# A minibinder against a class IV adenylate cyclase

The binder covers a patch of a class IV adenylate cyclase from Actinomycetota where a helix lies beside several strands and their neighboring loops. Alanine, valine and leucine make up much of this surface, with several arginines among them.

Target sequence: MEAPRRNVELKAIDPQPARTLELALGLGASDQGLLLQRDTYFAAGRGRLKLREEEPGGAHLIAYVRPDDDPAVRVSEYRIVRVPEPVRTRDALEAVLGVRVVVQKRRRLLLWEAVRIHLDEVDGLGSYLELEAVAPPDSDLTPERARVDRLREALSIEDDRLLEGSYSDALGGRG

Starting design, a 63-residue minibinder with four helices: SLADVLVDILFPGDDPEEREEFRQILKSVLRQHGLDGMSEEEVEAFVADNPNLRALYDALTSR

In silico complex, binder last:
């Protein structure tokens, strides 16, 4: 059994996606291609549980851990496992927990100095940008925050574009 | 337990590490919903009262 993974993350509205792509490529980011993602968020109490069906890539179940005193606004902590039977899993978890919201999007993935850049077109919401730096288990998160902050500045992401919640919060609310 | 029933339904492969990780995720989520302490009889009743879950369970046990 693996320990939970930790990411330093930033999410923002992306008013000019083509320009964001050009800037990221100009900074040396490597274009990894397009992903089609369907995220089914279950009614999971205080935590978040989602099934991600991804093309290419397959399906995963992702469970977000929520510490009692989580002071970091841009840190996520999660467990992830591959799901061999995504339709069956969705149906069973819907029966047990219920579905809160489904988020469908097209994602362009880029990599810059071990930071994932997600350029997202989210059905019903529009264009968004995510930066994710995955922390090794023994990190105090300082290098990851520094990389995300540098990339944010290079992409000119101002405070008024920043989002605190997930797309599921924007589409379906918490309840 | 309900977690064990769900693993049997949802993860029919034979990779024990992936099955255990899946089981641990389910246990954590079910505990958050108060569904982790069910007796075997309570699990059976829960499955019987949920038609979609009952159908998945029946598909498993038919083959």
């Amino acid at each position: 059994m693996e320990a939970p993974r930790r990411n330093v993350e930033l999410k923002a509205i992306d008013p000019q996606p083509a320009r964001t792509l050009e800037l990221a490529l100009g900074l040396g980011a490597s274009d990894q291609g397009l992903l089609l993602q369907r995220d089914t968020y279950f009614a999971a109490g205080r935590g978040r549980l989602k099934l991600r069906e991804e093309e290419p890539g397959g399906a995963h179940l992702i469970a977000y851990v929520r510490p009692d005193d989580d002071p970091a606004v841009r840190v996520s902590e999660y467990r992830i496992v591959r799901v061999p039977e995504p339709v069956r899993t969705r149906d069973a978890l819907e029966a047990v927990l219920g579905v809160r919201v489904v988020v469908q999007k097209r994602r362009r993935l880029l990599l810059w100095e071990a930071v994932r850049i997600h350029l997202d077109e989210v059905d019903g919401l529009g264009s968004y940008l995510e930066l994710e730096a995955v922390a090794p288990p023994d990190s105090d998160l300082t290098p990851e925050r520094a990389r995300v902050d540098r990339l944010r500045e290079a992409l000119s992401i101002e405070d008024d574009r920043l989002l605190e919640g997930s797309y599921s919060d924007a589409l379906g609310g918490r309840g | 337990s309900l977690a064990d029933v769900l693993v049997d339904i949802l993860f029919p492969g034979d990779d024990p590490e992936e099955r255990e990780e899946f089981r641990q995720i389910l246990k954590s989520v079910l505990r958050q919903h108060g569904l982790d302490g069910m007796s075997e009889e309570e699990v059976e009743a829960f499955v019987a009262d949920n038609p979609n879950l009952r159908a998945l369970y029946d598909a498993l046990t038919s083959r």

All structures and binding outcomes described here come from computation, not from experiment. Each trial makes one or more mutations in the running best, which at first is the starting design, and is compared with it.

## The target's strands and the loops beside them

Trial 1 puts histidine in place of Phe11, a binder loop residue resting on target Pro84. The result is a better predicted binder and becomes the running best. His11 keeps the proline contact and adds a hydrogen bond to the backbone of target Arg82. Phenylalanine's ring cannot make that bond, which may explain the gain.

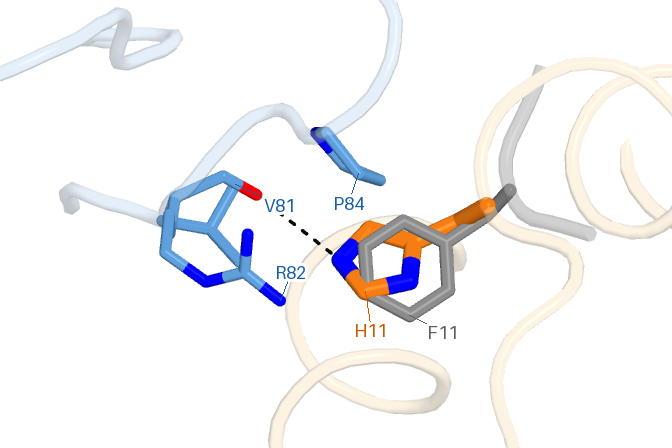
Histidine (orange) in place of Phe11 (gray), with target Val81, Arg82 and Pro84 (blue). Here and below, any dashes link polar atoms that lie close in one sampled model; the text goes by what most predictions agree on, which may be fewer bonds.

Trial 2 places tyrosine at Glu18, alanine at Glu21 and phenylalanine at Leu53. The glutamates form salt bridges with target Arg82 and Arg79, respectively, while the leucine touches target Ala92. By the model, this variant is far less likely to bind, and it has no reliable placement. Losing both charge pairs is a plausible cause, though no mutation is tested alone.

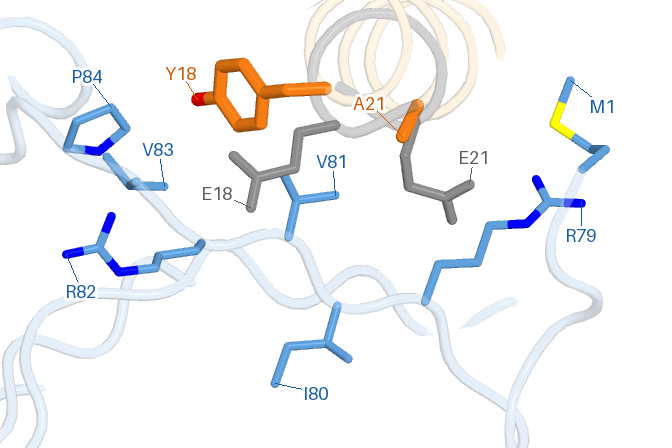
Tyrosine and alanine in place of Glu18 and Glu21, with target Arg79, Val81 and Arg82.

Trial 3 has isoleucine in place of His11, methionine in place of His33 and tyrosine in place of Phe46. The histidines hydrogen-bond to the target backbone at Arg82 and Ala43, and the phenylalanine meets target Val96. A far poorer predicted binder results, with no dependable complex to show which mutation is responsible.

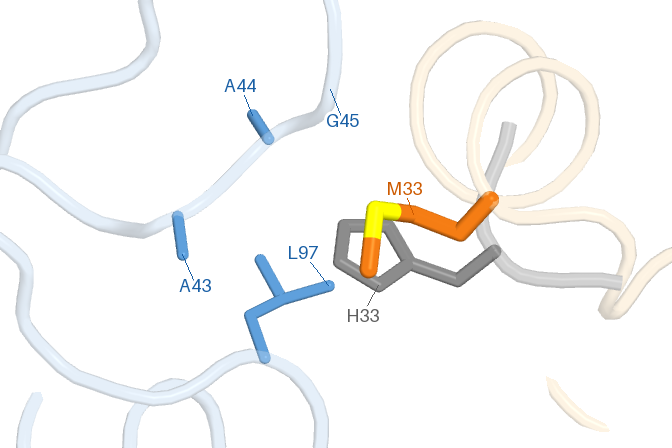
Methionine in place of His33, with target Ala43, Ala44 and Leu97.

Trial 4 tries tryptophan in place of Ile25, which reaches from binder helix 2 to target Leu61, Ala63 and Arg79. The model finds it far less likely to bind and cannot place it with confidence. The large indole probably does not fit between this helix and the target's strands.

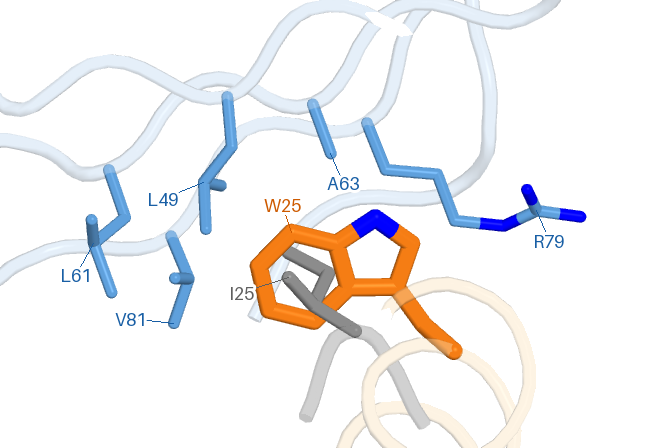
Tryptophan in place of Ile25, with target Leu61, Ala63 and Arg79.

## The target's helix and its flanks

Trial 5 combines isoleucine in place of Leu2, which grazes target Val96, with tryptophan in place of His33, which contacts target Ala43 and Leu97. This is a poorer predicted binder. Ile2 settles against the valine, and Trp33 keeps the backbone hydrogen bond while adding target Ala44, so the contacts do not explain the decline.

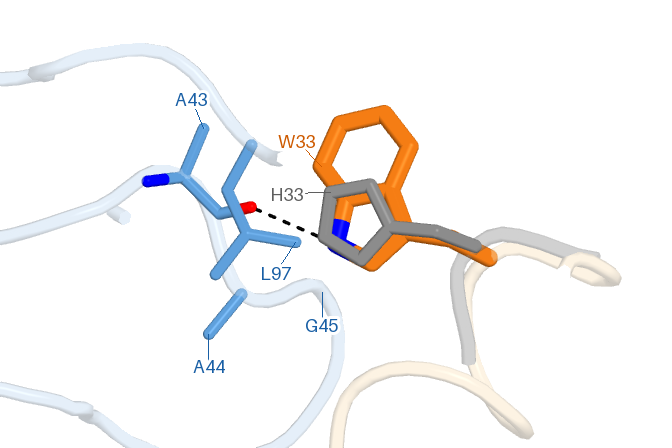
Tryptophan in place of His33, with target Ala43, Ala44 and Leu97.

Trial 6 puts proline in place of Glu18, arginine in place of Glu21 and tyrosine in place of Leu53, changing partners of target Arg82, Arg79 and Ala92. The variant is a far poorer predicted binder, without a trustworthy pose. Proline may disturb binder helix 2, and the new arginine may repel target Arg79.

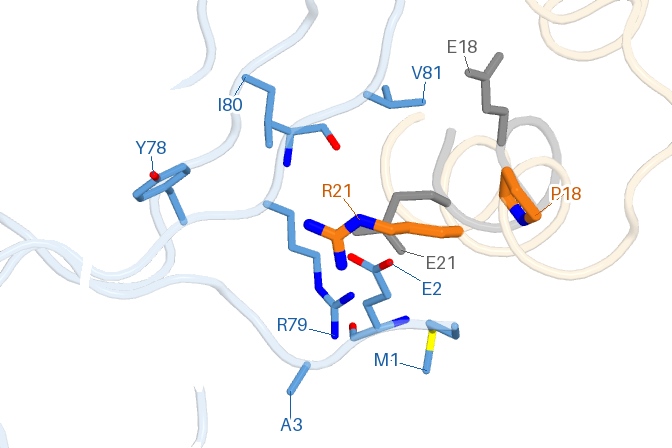
Arginine and proline in place of Glu21 and Glu18, overlaid on the earlier design's pose, with target Arg79 and Val81.

Trial 7 isolates methionine in place of His33, the residue bonded to the backbone of target Ala43. Predicted binding is about the same, and histidine stays. Met33 lies against target Ala43 and Ala44 without that bond, while binder Gln32 gains one to the backbone of target Gly47, perhaps compensating.

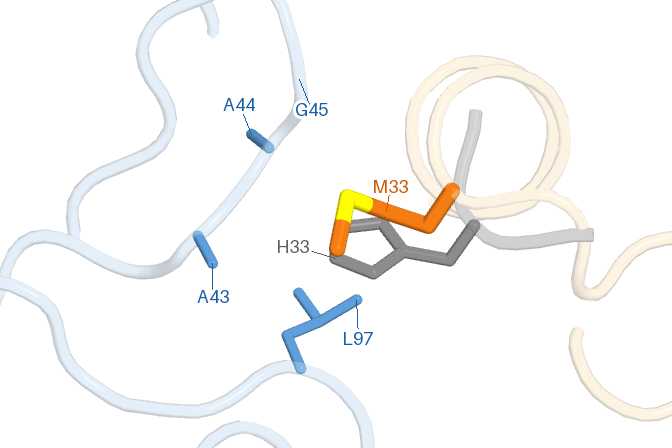
Methionine in place of His33, with target Ala43, Ala44 and Gly45.

Trial 8 sets phenylalanine in place of Leu10, which sits in binder helix 1 against target Arg88, Thr89 and Ala92. By the model, the design is far less likely to bind, and no convincing complex forms. A rigid aromatic ring is probably too bulky here.

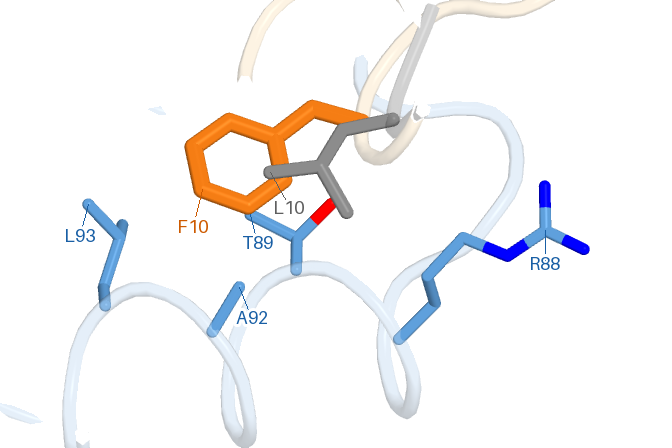
Phenylalanine in place of Leu10, with target Arg88, Thr89, Ala92 and Leu93.

Trial 9 pairs glutamine in place of Leu2, at the fringe of target Val96, with tryptophan in place of His33, beside target Ala43 and Leu97. It is a far poorer predicted binder, and its placement is uncertain. Only position 2 differs from trial 5, suggesting that a nonpolar residue matters there, possibly for the binder's own fold.

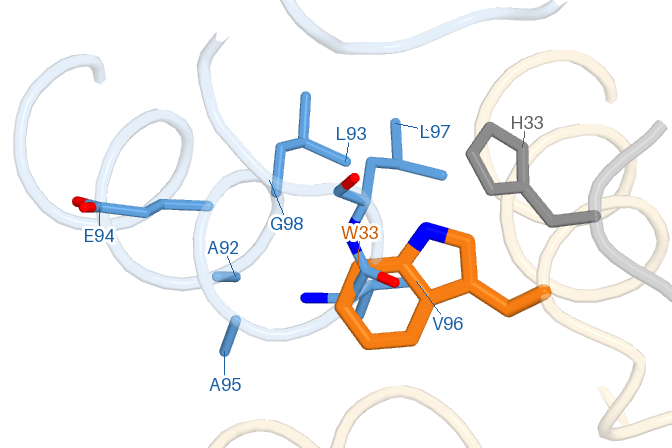
Tryptophan in place of His33, overlaid on the earlier design's pose, with target Val96 and Leu97.

Trial 10 uses leucine in place of Gln24, a helix 2 residue touching target Met1. The variant is about as likely to bind, by the model, and is not kept. Leu24 only brushes target Arg79, so this position seems to contribute little.

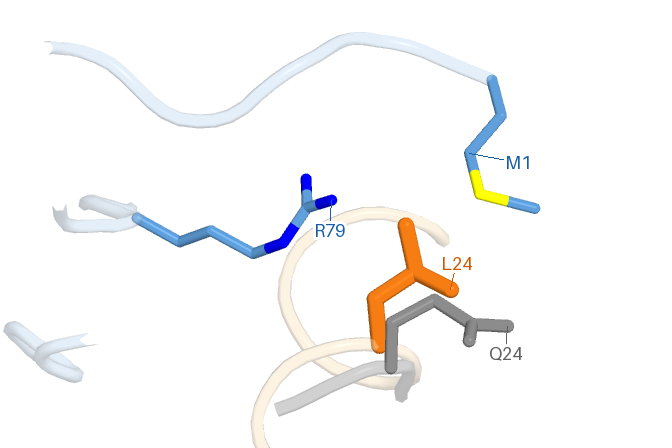
Leucine in place of Gln24, with target Met1 and Arg79.

Trial 11 puts isoleucine in place of Leu10, next to target Arg88, Thr89 and Ala92. Predicted binding hardly changes, and leucine remains. Ile10 trades target Arg88 for Leu93, and binder His11 loses its hydrogen bond. An aliphatic side chain of the same size apparently serves equally well.

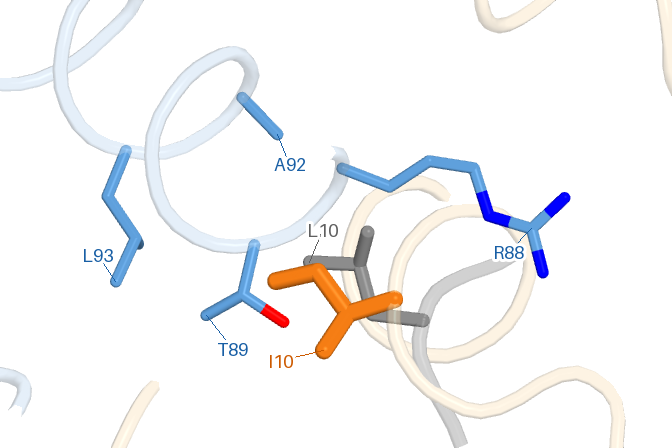
Isoleucine in place of Leu10, with target Thr89, Ala92 and Leu93.

Trial 12 introduces threonine in place of Asn52, a helix 4 residue that scarcely reaches target Asp91. The model rates this more likely to bind, and it joins His11 in the running best. Thr52 fits against target Asp91 and Ala95. Binder Asn50 gains a hydrogen bond to that alanine's backbone, and binder Leu53 and Leu56 gain contacts, although Phe46 leaves target Val96. Compact threonine may let the two helices sit closer.

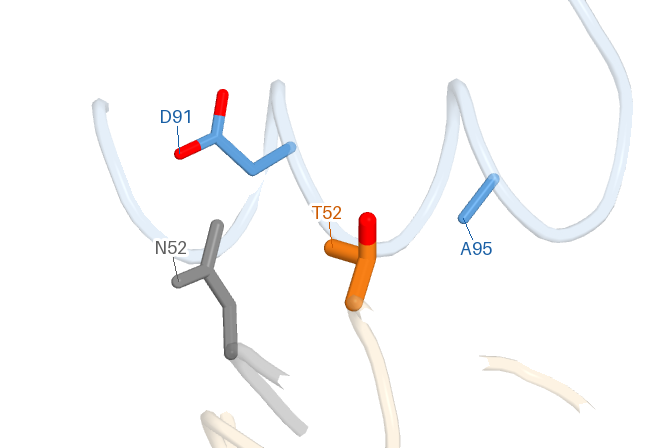
Threonine in place of Asn52, with target Asp91 and Ala95.

Trial 13 has asparagine in place of His11, which bonds to target Arg82 and leans on Pro84. This makes a far poorer predicted binder. Asn11 only skims the target, and binder Leu10 loses contact with target Arg88 and Ala92. Since both phenylalanine and histidine cover the proline, a ring may be what seats this loop.

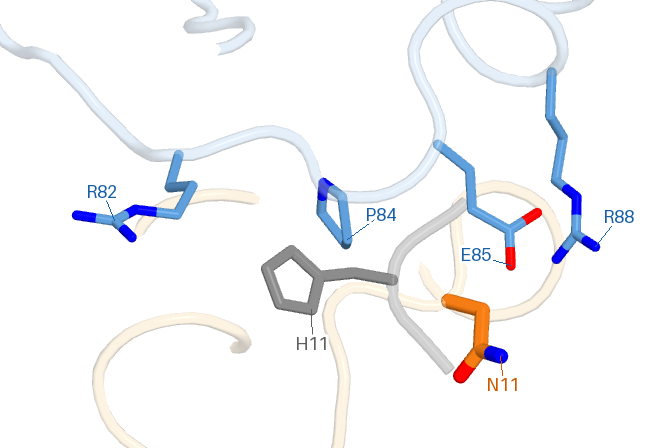
Asparagine in place of His11, with target Arg82, Pro84, Glu85 and Arg88.

Trial 14 puts tyrosine in place of both Leu10, against target Arg88, Thr89 and Ala92, and Leu30, in faint contact with target Val96. The model judges it far less likely to bind and finds no reliable arrangement. That fits the crowding inferred for Phe10, though Tyr30 may contribute.

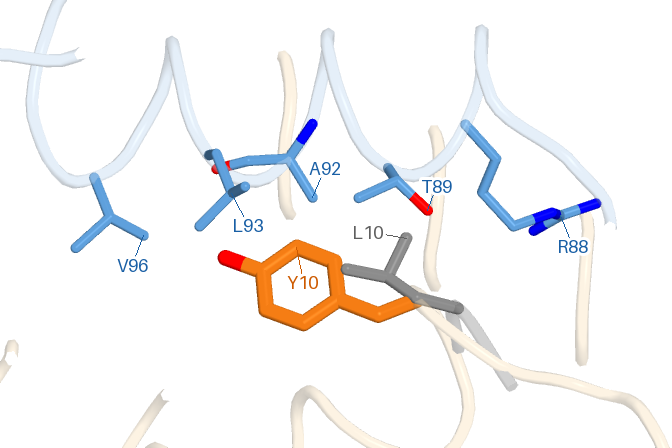
Tyrosine in place of Leu10, with target Arg88, Thr89, Ala92 and Leu93.

Trial 15 tests methionine in place of Leu10, on the same stretch of target helix. Predicted binding is essentially level, so the running best stands. Met10 touches target Thr89, Ala92 and Leu93, probably helped by its flexibility. New packing elsewhere may offset the loss of binder His11's hydrogen bond and Glu21's salt bridge.

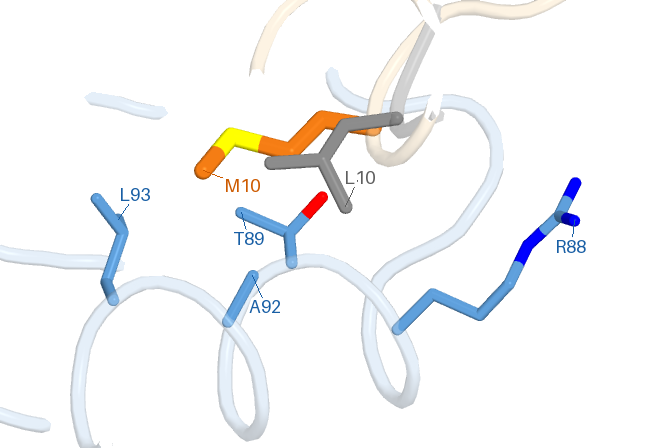
Methionine in place of Leu10, with target Thr89, Ala92 and Leu93.

## The target's Ala43 loop and the adjoining helix

Trial 16 brings leucine in place of Phe22, arginine in place of Gln32 and lysine in place of Thr61. Phe22 contacts target Leu61 and Val81, Gln32 grazes the target loop from Ala44 to Gly47, and Thr61 has no steady partner. The combination is a better predicted binder, and all three mutations carry forward. Leu22 retains only the valine, Arg32 approaches the like-charged target Arg46, and Lys61 still lacks a partner. These contacts do not explain the gain, but binder Leu6 now meets target Val96 and binder Ile9 forms a backbone hydrogen bond to target Arg88, so helix 1 may sit better.

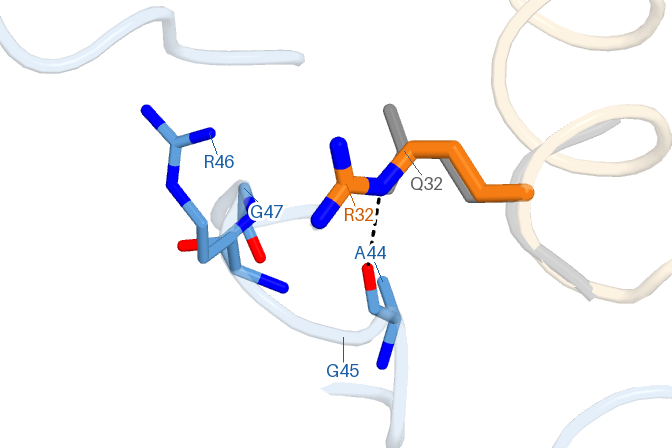
Arginine in place of Gln32, with target Ala44, Gly45, Arg46 and Gly47.

Trial 17 puts glutamine in place of Leu10, aspartate in place of Arg32 and methionine in place of His33. The leucine now touches target Thr89 and Leu93, the arginine is near target Arg46, and the histidine rests on target Leu97. By the model, the variant is far less likely to bind. The binder shifts: Gln10 meets target Val83 and Thr89, Asp32 finds no lasting partner, and Met33 meets target Ala44. A polar amide at position 10 may be costly, but its effect is not isolated.

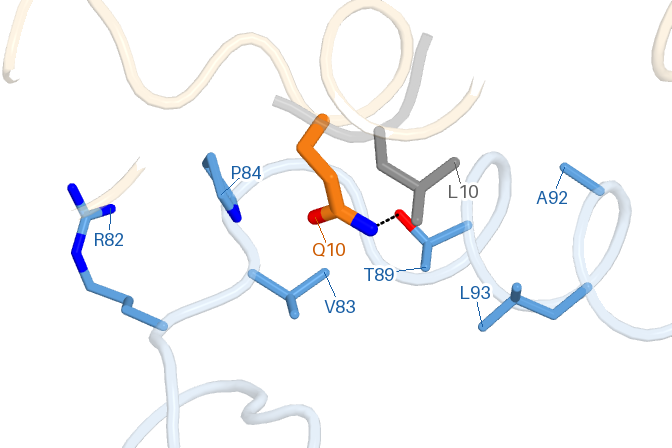
Glutamine in place of Leu10, with target Val83, Thr89 and Leu93.

Trial 18 combines methionine in place of Leu10, against target Thr89 and Leu93, with arginine in place of His33, against target Leu97. This is a better predicted binder and becomes the running best. Met10 keeps leucine's contacts, while Arg33 hydrogen-bonds to the backbones of target Ala43 and Leu97. Arginine's reach and multiple donors are a plausible reason, since methionine alone makes little difference in trial 15, albeit in an earlier design.

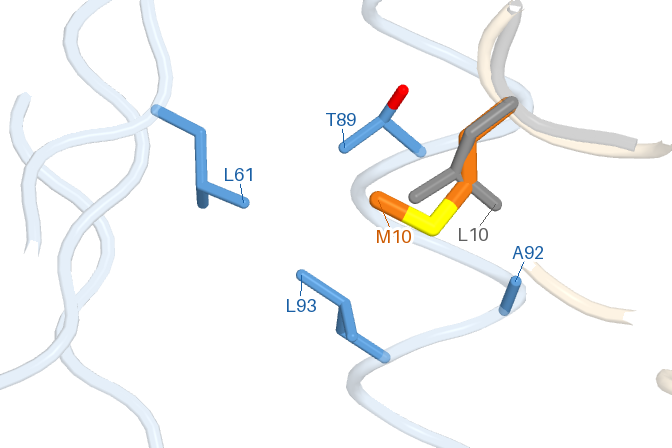
Methionine in place of Leu10, with target Leu61, Thr89, Ala92 and Leu93.

## The whole interface

The overall best design comes from trial 18: SLADVLVDIMHPGDDPEEREELRQILKSVLRRRGLDGMSEEEVEAFVADNPTLRALYDALKSR

It carries Met10, His11, Leu22, Arg32, Arg33, Thr52 and Lys61, and is a far better predicted binder than the starting design, with a confidently modelled interface.

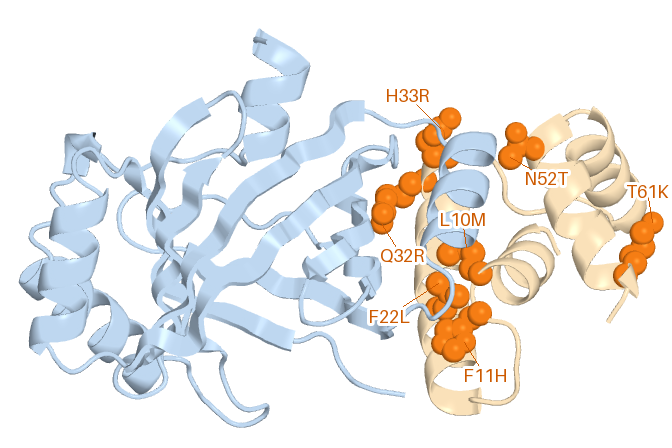
The final complex, with the target pale blue, the binder pale orange and side chains that differ from the start as orange spheres.

Along the target's helix, the predictions favor a nonpolar, nonaromatic side chain at binder position 10, whether leucine, isoleucine or methionine. They also favor compact threonine at 52, supported by binder Leu53 and Leu56. At the target's loops, they favor side chains that both pack and bond to backbone: histidine at binder position 11 and, alongside Met10, arginine at 33. Across the strands, the best design keeps binder Ile25 for packing, with Glu18 and Glu21 opposite target Arg82 and Arg79.

The clearest things to avoid in the binder are an aromatic ring at 10, tryptophan at 25 and asparagine at 11. Glutamine at 2 or 10 and removal of both glutamates also look unfavorable, though those predictions come from combined mutations.